A tryptophan sits on a strand of the target, a DUF4189 domain-containing protein from Luteimonas, with a helix rich in arginine and lysine nearby. The starting minibinder, 72 residues long, reached both. Nothing here was assayed: every structure and every effect on binding was predicted by a model.

Target: MLFLATGFASAQTACPQGVAAGSAQCGPSSLVNPGSAADYVQPVPKIKWESSWGAIASDNKGIFGILTDLPSRRSAKKAAVEECRRRGGDGCSVNLVFKNQCAAVGASDENAFASGAPTIEEATARAMQRCRTANGEGECRVFYAGCSMAKRVW

Starting binder: VKLYNVYINDGDKTITMRAPESEARRIVREFIRQYDDDDDDDDDDDFNPNNFEYYDMNDDDGRYYYIRVEEA

The two are predicted to dock like this:
């Protein structure tokens, strides 16, 4: 019998416990030590990672600017505020800054909470818990979930 | 004087303090500078103190750290 909703266990994680996938310390393929007996000794590969920044800004009235995949903390903050303003926000300011990680927004009709975490699941859980603490169990929903992960650039 | 709750989590425990706005902004700025060595951003203390979080990882130990500021 086949179940379409049967989840497969995640493929093996490329990261040590507690290290986010795509972070500066953990790329999609962390090579620890090339122990292979190749026909020739290859140079040790240098894997270069570029940090990837995200930010969430809002006017605290329901308008958000959410940007990811930016090269610096400053550019992410600036882009998020500008996007919030472009969408019509009034009094936009930064609510979350994160690097090489995931973020989520838990929101009610009254307010919203942005939280970062190493995974979408954790970020969502943190944001929703903050929202439920402020509003009650039935008042909250996931407004946003996404990631800004380091990029391999050599 | 309006106070803000400041939470600092080091992966294991959360340190909680209350501070007026200027001190909360200073604490956040110093926290961010501790974890990001390449960004000399003079706006690190420019955020909404009623609802703000910065989330990062310490490259040395792989632990995740955050600072959060919210209304007391």
């Amino acid at each position: 019998m086949l179940f379409l909703a049967t989840g497969f266990a995640s493929a093996q994680t490329a990261c040590p416990q507690g290290v986010a996938a795509g972070s500066a310390q953990c790329g999609p393929s962390s090579l620890v030590n090339p122990g292979s007996a190749a026909d020739y000794v290859q140079p040790v590969p240098k894997i270069k990672w570029e940090s990837s920044w995200g930010a969430i800004a809002s006017d605290n009235k329901g308008i958000f600017g959410i940007l990811t995949d930016l090269p610096s903390r400053r550019s992410a903050k600036k882009a998020a505020v500008e996007e919030c303003r472009r969408r019509g926000g009034d009094g936009c300011s930064v609510n979350l800054v994160f690097k090489n990680q995931c973020a989520a927004v838990g929101a009610s009709d009254e307010n919203a909470f942005a939280s970062g975490a190493p995974t979408i699941e954790e970020a969502t859980a943190r944001a929703m818990q903050r929202c439920r603490t402020a509003n009650g169990e039935g008042e909250c929903r996931v407004f946003y979930a996404g990631c800004s992960m380091a990029k391999r650039v050599w | 004087v309006k106070l803000y709750n400041v939470y600092i989590n080091d992966g294991d425990k959360t340190i909680t303090m209350r501070a007026p706005e200027s001190e909360a902004r200073r604490i956040v700025r110093e926290f961010i500078r501790q974890y990001d060595d390449d960004d000399d951003d003079d706006d690190d203390d420019d955020f909404n103190p009623n609802n703000f979080e910065y989330y990062d990882m310490n490259d040395d130990d792989g632990r995740y750290y955050y600072i959060r500021v919210e209304e007391a």

The binder's third strand paired with the target's strand at N95 and V97, while its aspartate-rich loop met the target's tryptophan, W53, and the basic R73 and K77. Each variant was made from the incumbent, the best design up to that point.

## Variant 1: Y55→S

Once Y55→S was made, the binder was predicted to grip the target far more tightly than the incumbent did. The third-strand tyrosine had spread across the target's Q101, G116, A117, P118 and R126. Serine covered less, but hydrogen-bonded to Q101 and extended the backbone pairing from the target's V97 to K99. The smaller side chain probably let the strands close together. This became the incumbent.

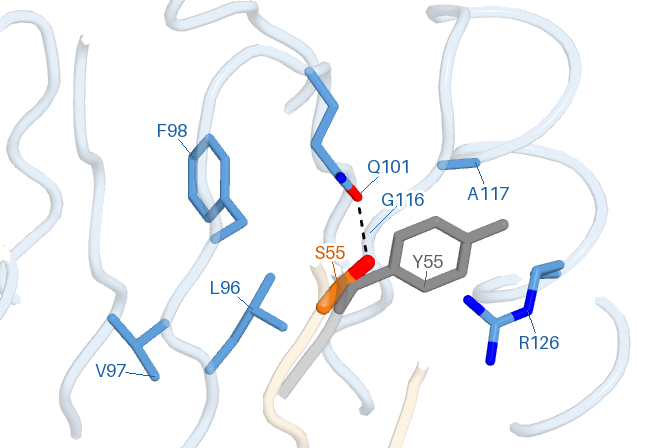
Y55→S near the target's V97, Q101 and G116, with the old side chain gray, the new one orange and target residues blue. Throughout, dashed lines are the polar contacts of just the one model drawn; some don't hold up in repeat predictions, and the text doesn't count them.

## Variant 2: I32→V and D44→E

Judged against the incumbent, I32→V with D44→E conferred no real change in predicted binding. Valine in the binder's first helix leaned on the target's R73, as isoleucine had. The longer loop acid kept its salt bridge to R73 but lost the one to K77, at no evident cost.

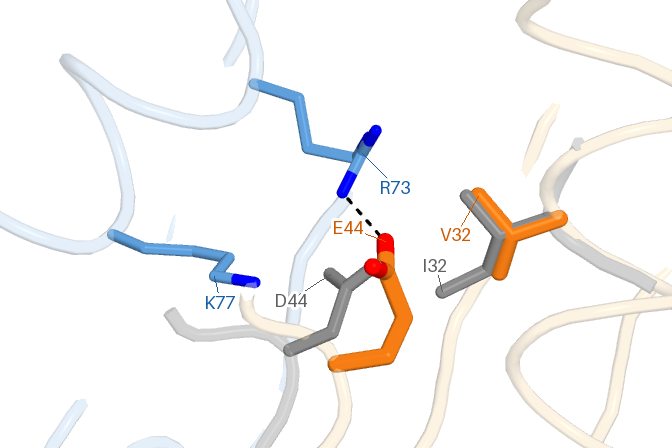
I32→V and D44→E with the target's R73 and K77.

## Variant 3: D60→H and G62→E

With D60→H and G62→E, the modelled association seemed to hold. These positions, in a binder loop and the fourth strand, made no lasting target contact before or after, which may explain their tolerance of altered charge.

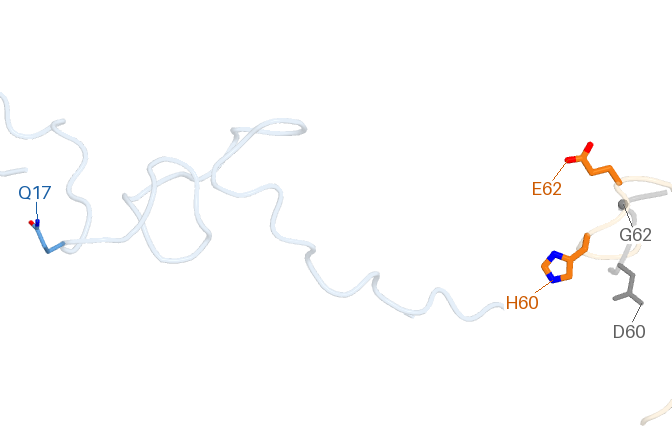
D60→H and G62→E with the target's Q17.

## Variant 4: D40→L and D56→E

For D40→L with D56→E, the computed outcome was flat for binding. Leucine in the acidic loop gave up a marginal contact with the target's R74. Glutamate on the third strand preserved the salt bridge to the target's K99, and the binder gained backbone hydrogen bonds to K99 and Q101. Extra contacts did not guarantee a better design.

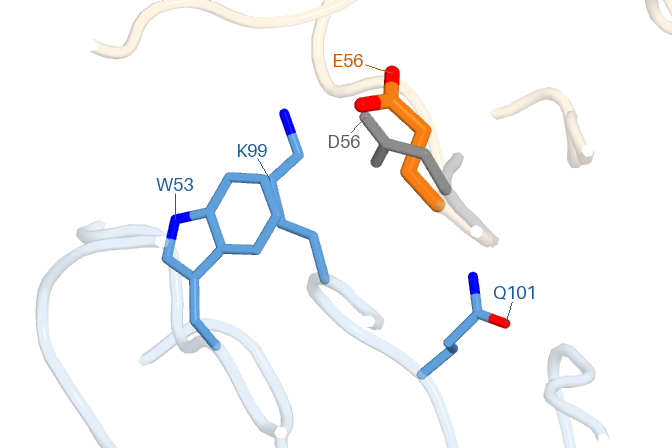
D56→E with the target's W53, K99 and Q101.

## Variant 5: M57→Y and D61→S

Once M57→Y and D61→S were made, the binder was expected to hold the target about as tightly as the incumbent did. Tyrosine, like methionine, only grazed the target's K99, N100 and Q101 from the third strand, and loop position 61 stayed unengaged.

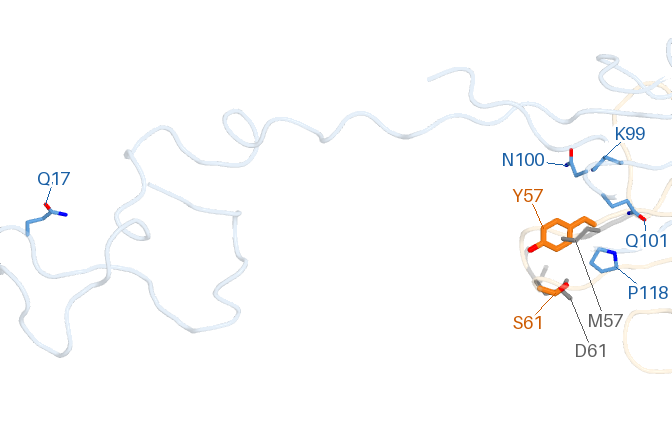
M57→Y and D61→S with the target's K99, N100, Q101 and P118.

## Variant 6: E53→H and Y54→F

Against the incumbent, E53→H with Y54→F conferred greatly diminished predicted binding. Histidine maintained the strand pairing but lost glutamate's salt bridges to the target's R126 and R130 and its hydrogen bond to the G116 backbone. Phenylalanine still lay against the target's W53 and V97, though no longer R73. Removing an acid from beside two arginines was a plausible cause, but neither substitution was tested alone.

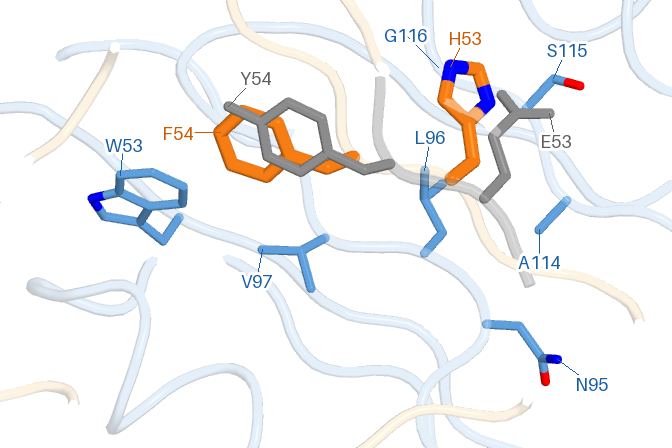
E53→H and Y54→F with the target's W53, L96, V97 and G116.

## Variant 7: N48→T and F52→M

With N48→T and F52→M, the modelled association seemed to deteriorate sharply. The third-strand phenylalanine had rested on the target's V94, N95 and V97, whereas flexible methionine only brushed the first two. Threonine in the preceding loop gained a hydrogen bond to the V94 backbone, but the binder's D44 lost its bridges to the target's R73 and K77.

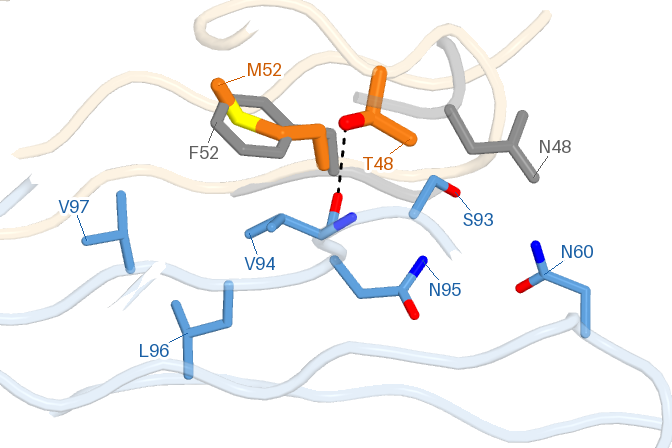
N48→T and F52→M with the target's N60, V94, N95 and V97.

## Variant 8: G62→L and E70→W

The computed outcome of G62→L with E70→W was strongly negative for binding. Both lay on the binder's fourth strand, where glycine had made no stable contact and glutamate had skimmed the target's R130. The variant could not be placed reliably on the target, so contacts could not explain the loss.

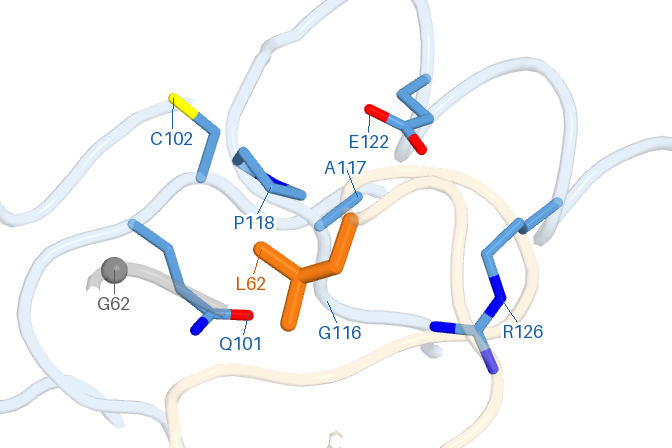
G62→L, with the variant laid onto the earlier design's pose, near the target's Q101, P118 and R126.

## Variant 9: I32→E and F52→W

Once I32→E and F52→W were made, the binder was predicted to grip far more loosely than the incumbent. Glutamate gained a salt bridge to the target's R73, but the binder's D41 and D44 lost theirs to that helix. Tryptophan covered the target's V94 and N95 yet missed V97, suggesting that a larger ring fitted this patch poorly.

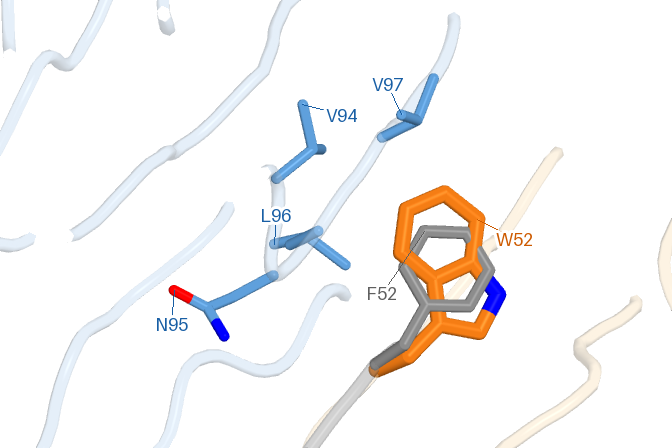
F52→W with the target's V94, N95, L96 and V97.

## Variant 10: M57→E

Judged against the incumbent, M57→E left predicted binding essentially unchanged. Glutamate remained at the fringe of the target's K99, N100 and Q101, and formed no salt bridge with the lysine. Mere proximity to a positive charge apparently offered little.

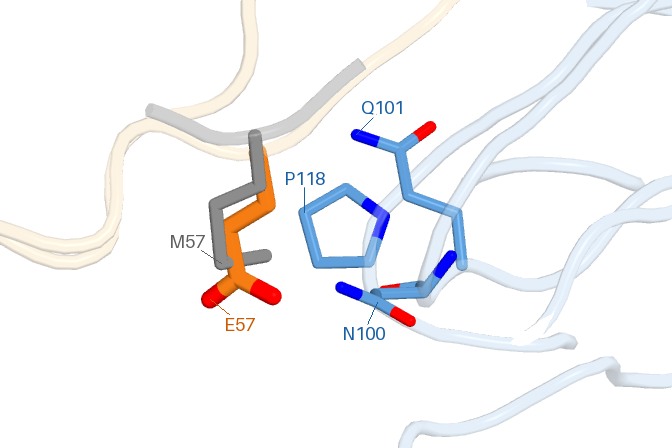
M57→E with the target's N100, Q101 and P118.

## Variant 11: D40→L and E70→L

With D40→L and E70→L, the modelled association seemed to weaken. Both acids had only glancing contacts, with the target's R74 and R130 respectively, and the leucines were equally peripheral. Weaker long-range attraction to a basic surface may have contributed. Since variant 4 tolerated D40→L, suspicion fell on position 70, without proof.

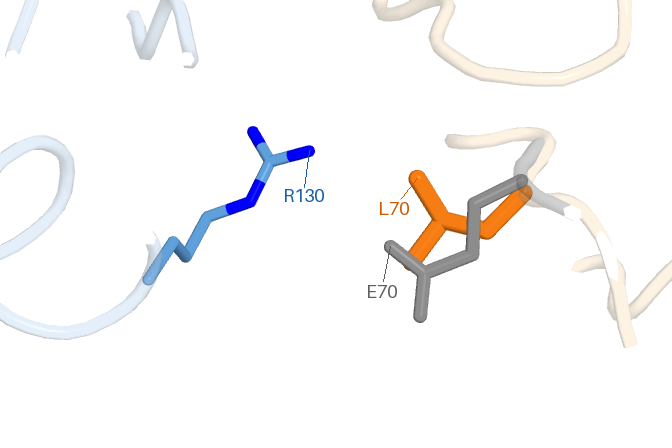
E70→L with the target's R130.

## Variant 12: F52→S

For F52→S, the computed outcome was heavily negative for binding. Serine retained only a faint contact with the target's N95, abandoning V94 and V97, and the acidic loop exchanged several salt bridges. This lone substitution isolated the importance of the binder's phenylalanine, whose ring presumably shielded the two valines from water.

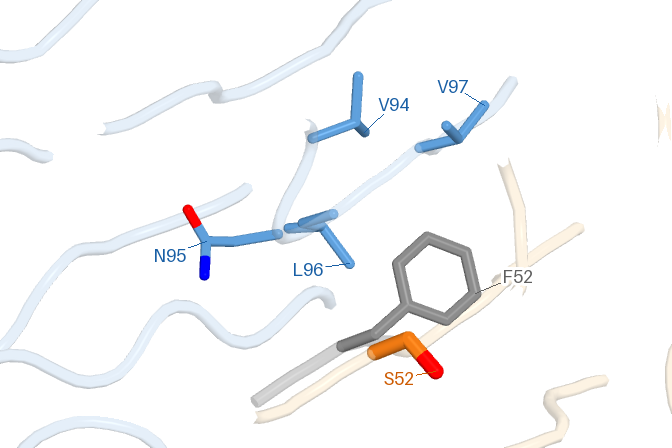
F52→S with the target's V94, N95, L96 and V97.

## Variant 13: S55→M

Once S55→M was made, the binder was expected to grip more loosely than the incumbent. Backbone pairing with the target's V97 and K99 survived, but the hydrogen bond to Q101 now came from the binder's backbone, with methionine pressed against Q101 and G116. As tyrosine had also fared worse than serine, this spot seemed to prefer a small polar side chain.

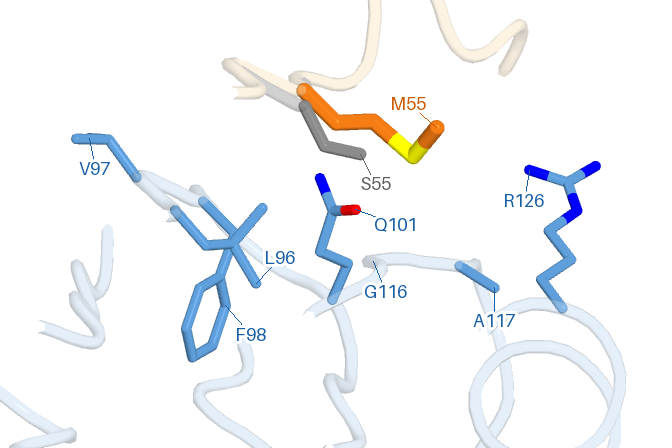
S55→M with the target's V97, Q101 and G116.

## Variant 14: F52→A and G62→D

Compared with the incumbent, F52→A with G62→D conferred much poorer predicted binding. Alanine scarcely reached the target's V94 and N95, and the neighbouring binder residue N51 lost its backbone hydrogen bond to N95. The new aspartate found no steady partner, so the missing ring was the likelier cause.

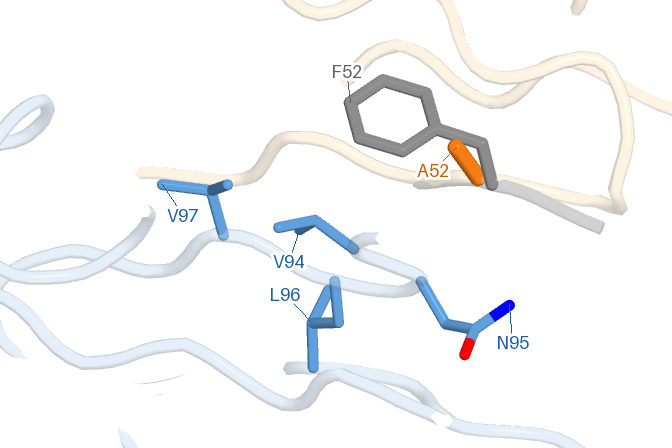
F52→A with the target's V94, N95, L96 and V97.

## Variant 15: M57→Y and D59→M

With M57→Y and D59→M, the modelled association seemed to improve. Binder position 57, previously marginal, now paired its backbone with the target's K99 and lay against N100. In the following loop, methionine reached the target's W49, a good partner for a nonpolar chain, where aspartate had merely grazed N100. M57→Y had not helped in variant 5, which pointed to the methionine or the combination. Both were carried forward.

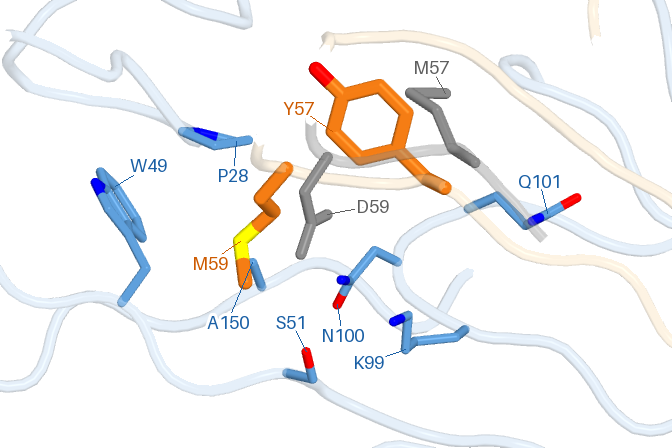
M57→Y and D59→M with the target's W49, K99 and N100.

## Variant 16: F52→S and R68→D

The computed outcome of F52→S with R68→D was steeply negative for binding. On the fourth strand, aspartate replaced a like-charge encounter with the target's R130 by a salt bridge. Serine, however, again left the target's V94 and V97 uncovered, and the better charge pairing evidently could not compensate.

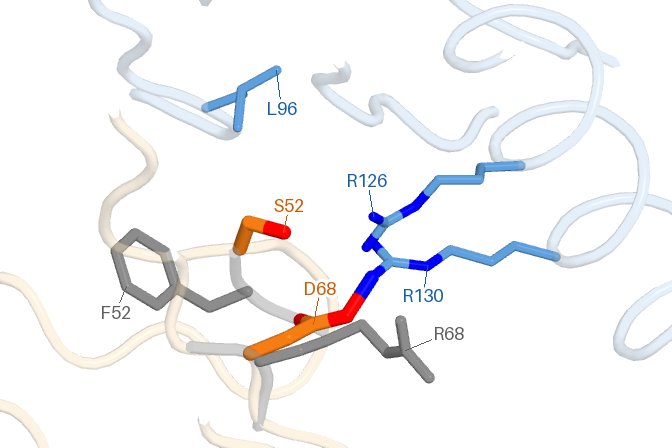
F52→S and R68→D, with the old binder laid onto the new pose, near the target's L96, R126 and R130.

## Variant 17: D56→A and Y66→I

Once D56→A and Y66→I were made, the binder was predicted to grip more tightly than the incumbent. Alanine still touched the target's K99 but surrendered the salt bridge. The binder's D36 and D37 bridged to K99 instead, and its D38 hydrogen-bonded to the target's W53, although some loop contacts with R74 and K77 were lost. Fourth-strand isoleucine, like tyrosine, hardly met the target's R126. Removing one acid may have freed K99 for the loop, though neither substitution was isolated. This became the incumbent.

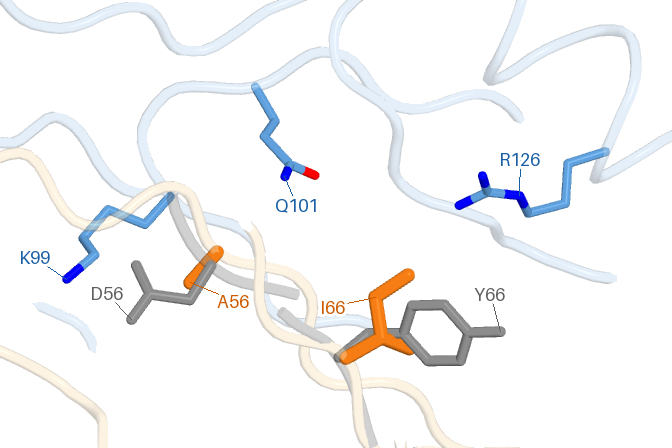
D56→A and Y66→I with the target's K99, Q101 and R126.

## Variant 18: Y57→M and R68→F

Judged against the incumbent, Y57→M with R68→F conferred diminished predicted binding. Methionine kept the backbone hydrogen bonds to the target's K99 and N100 but lost tyrosine's packing against N100, and the binder's N58 let go of K99. Phenylalanine settled against the target's R130, removing a like-charge pairing. The cost could not be assigned to either alone.

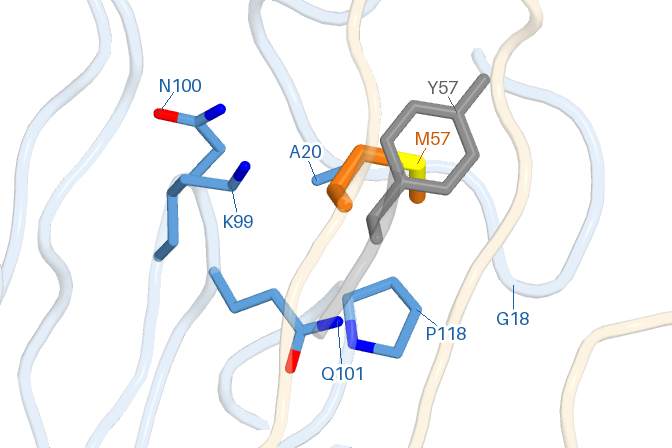
Y57→M with the target's K99, N100 and Q101.

## What the target wanted

The best design was variant 17, carrying Y55→S, D56→A, M57→Y, D59→M and Y66→I. Its interface was modelled with confidence, and its predicted binding far surpassed that of the start.

Final binder: VKLYNVYINDGDKTITMRAPESEARRIVREFIRQYDDDDDDDDDDDFNPNNFEYSAYNMDDGRYYIIRVEEA

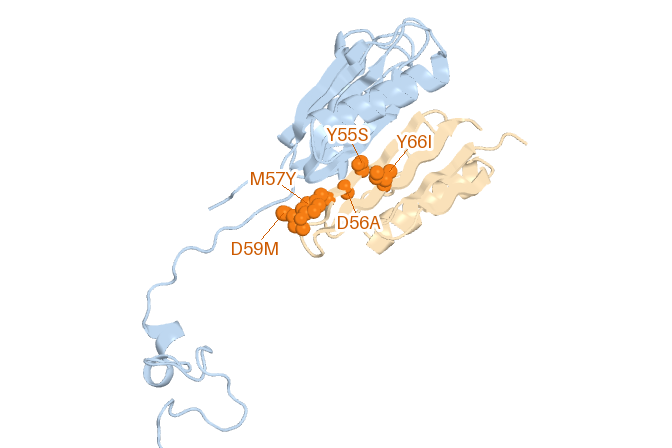
The final complex, with the target pale blue, the binder pale orange and side chains that differ from the start as orange spheres.

The predictions favored a binder strand paired with the target from V94 to K99. Binder position 52 needed phenylalanine over the target's valines, since every variant that replaced it fared far worse. Position 55 did best with small, polar serine beside the target's Q101. On less direct evidence, the binder's E53 suited the target's R130, and its Y54 suited the target's W53 and V97.

Further along, the predictions favored binder Y57 together with M59, reaching the target's N100 and W49, and A56 together with I66. The acidic loop complemented the target's R73, K77 and K99, though its individual salt bridges shifted readily. The changes to avoid were bulk at binder position 55, paired substitutions that exchanged E70 for a hydrophobic residue, and above all the loss of F52, for which no added salt bridge made up.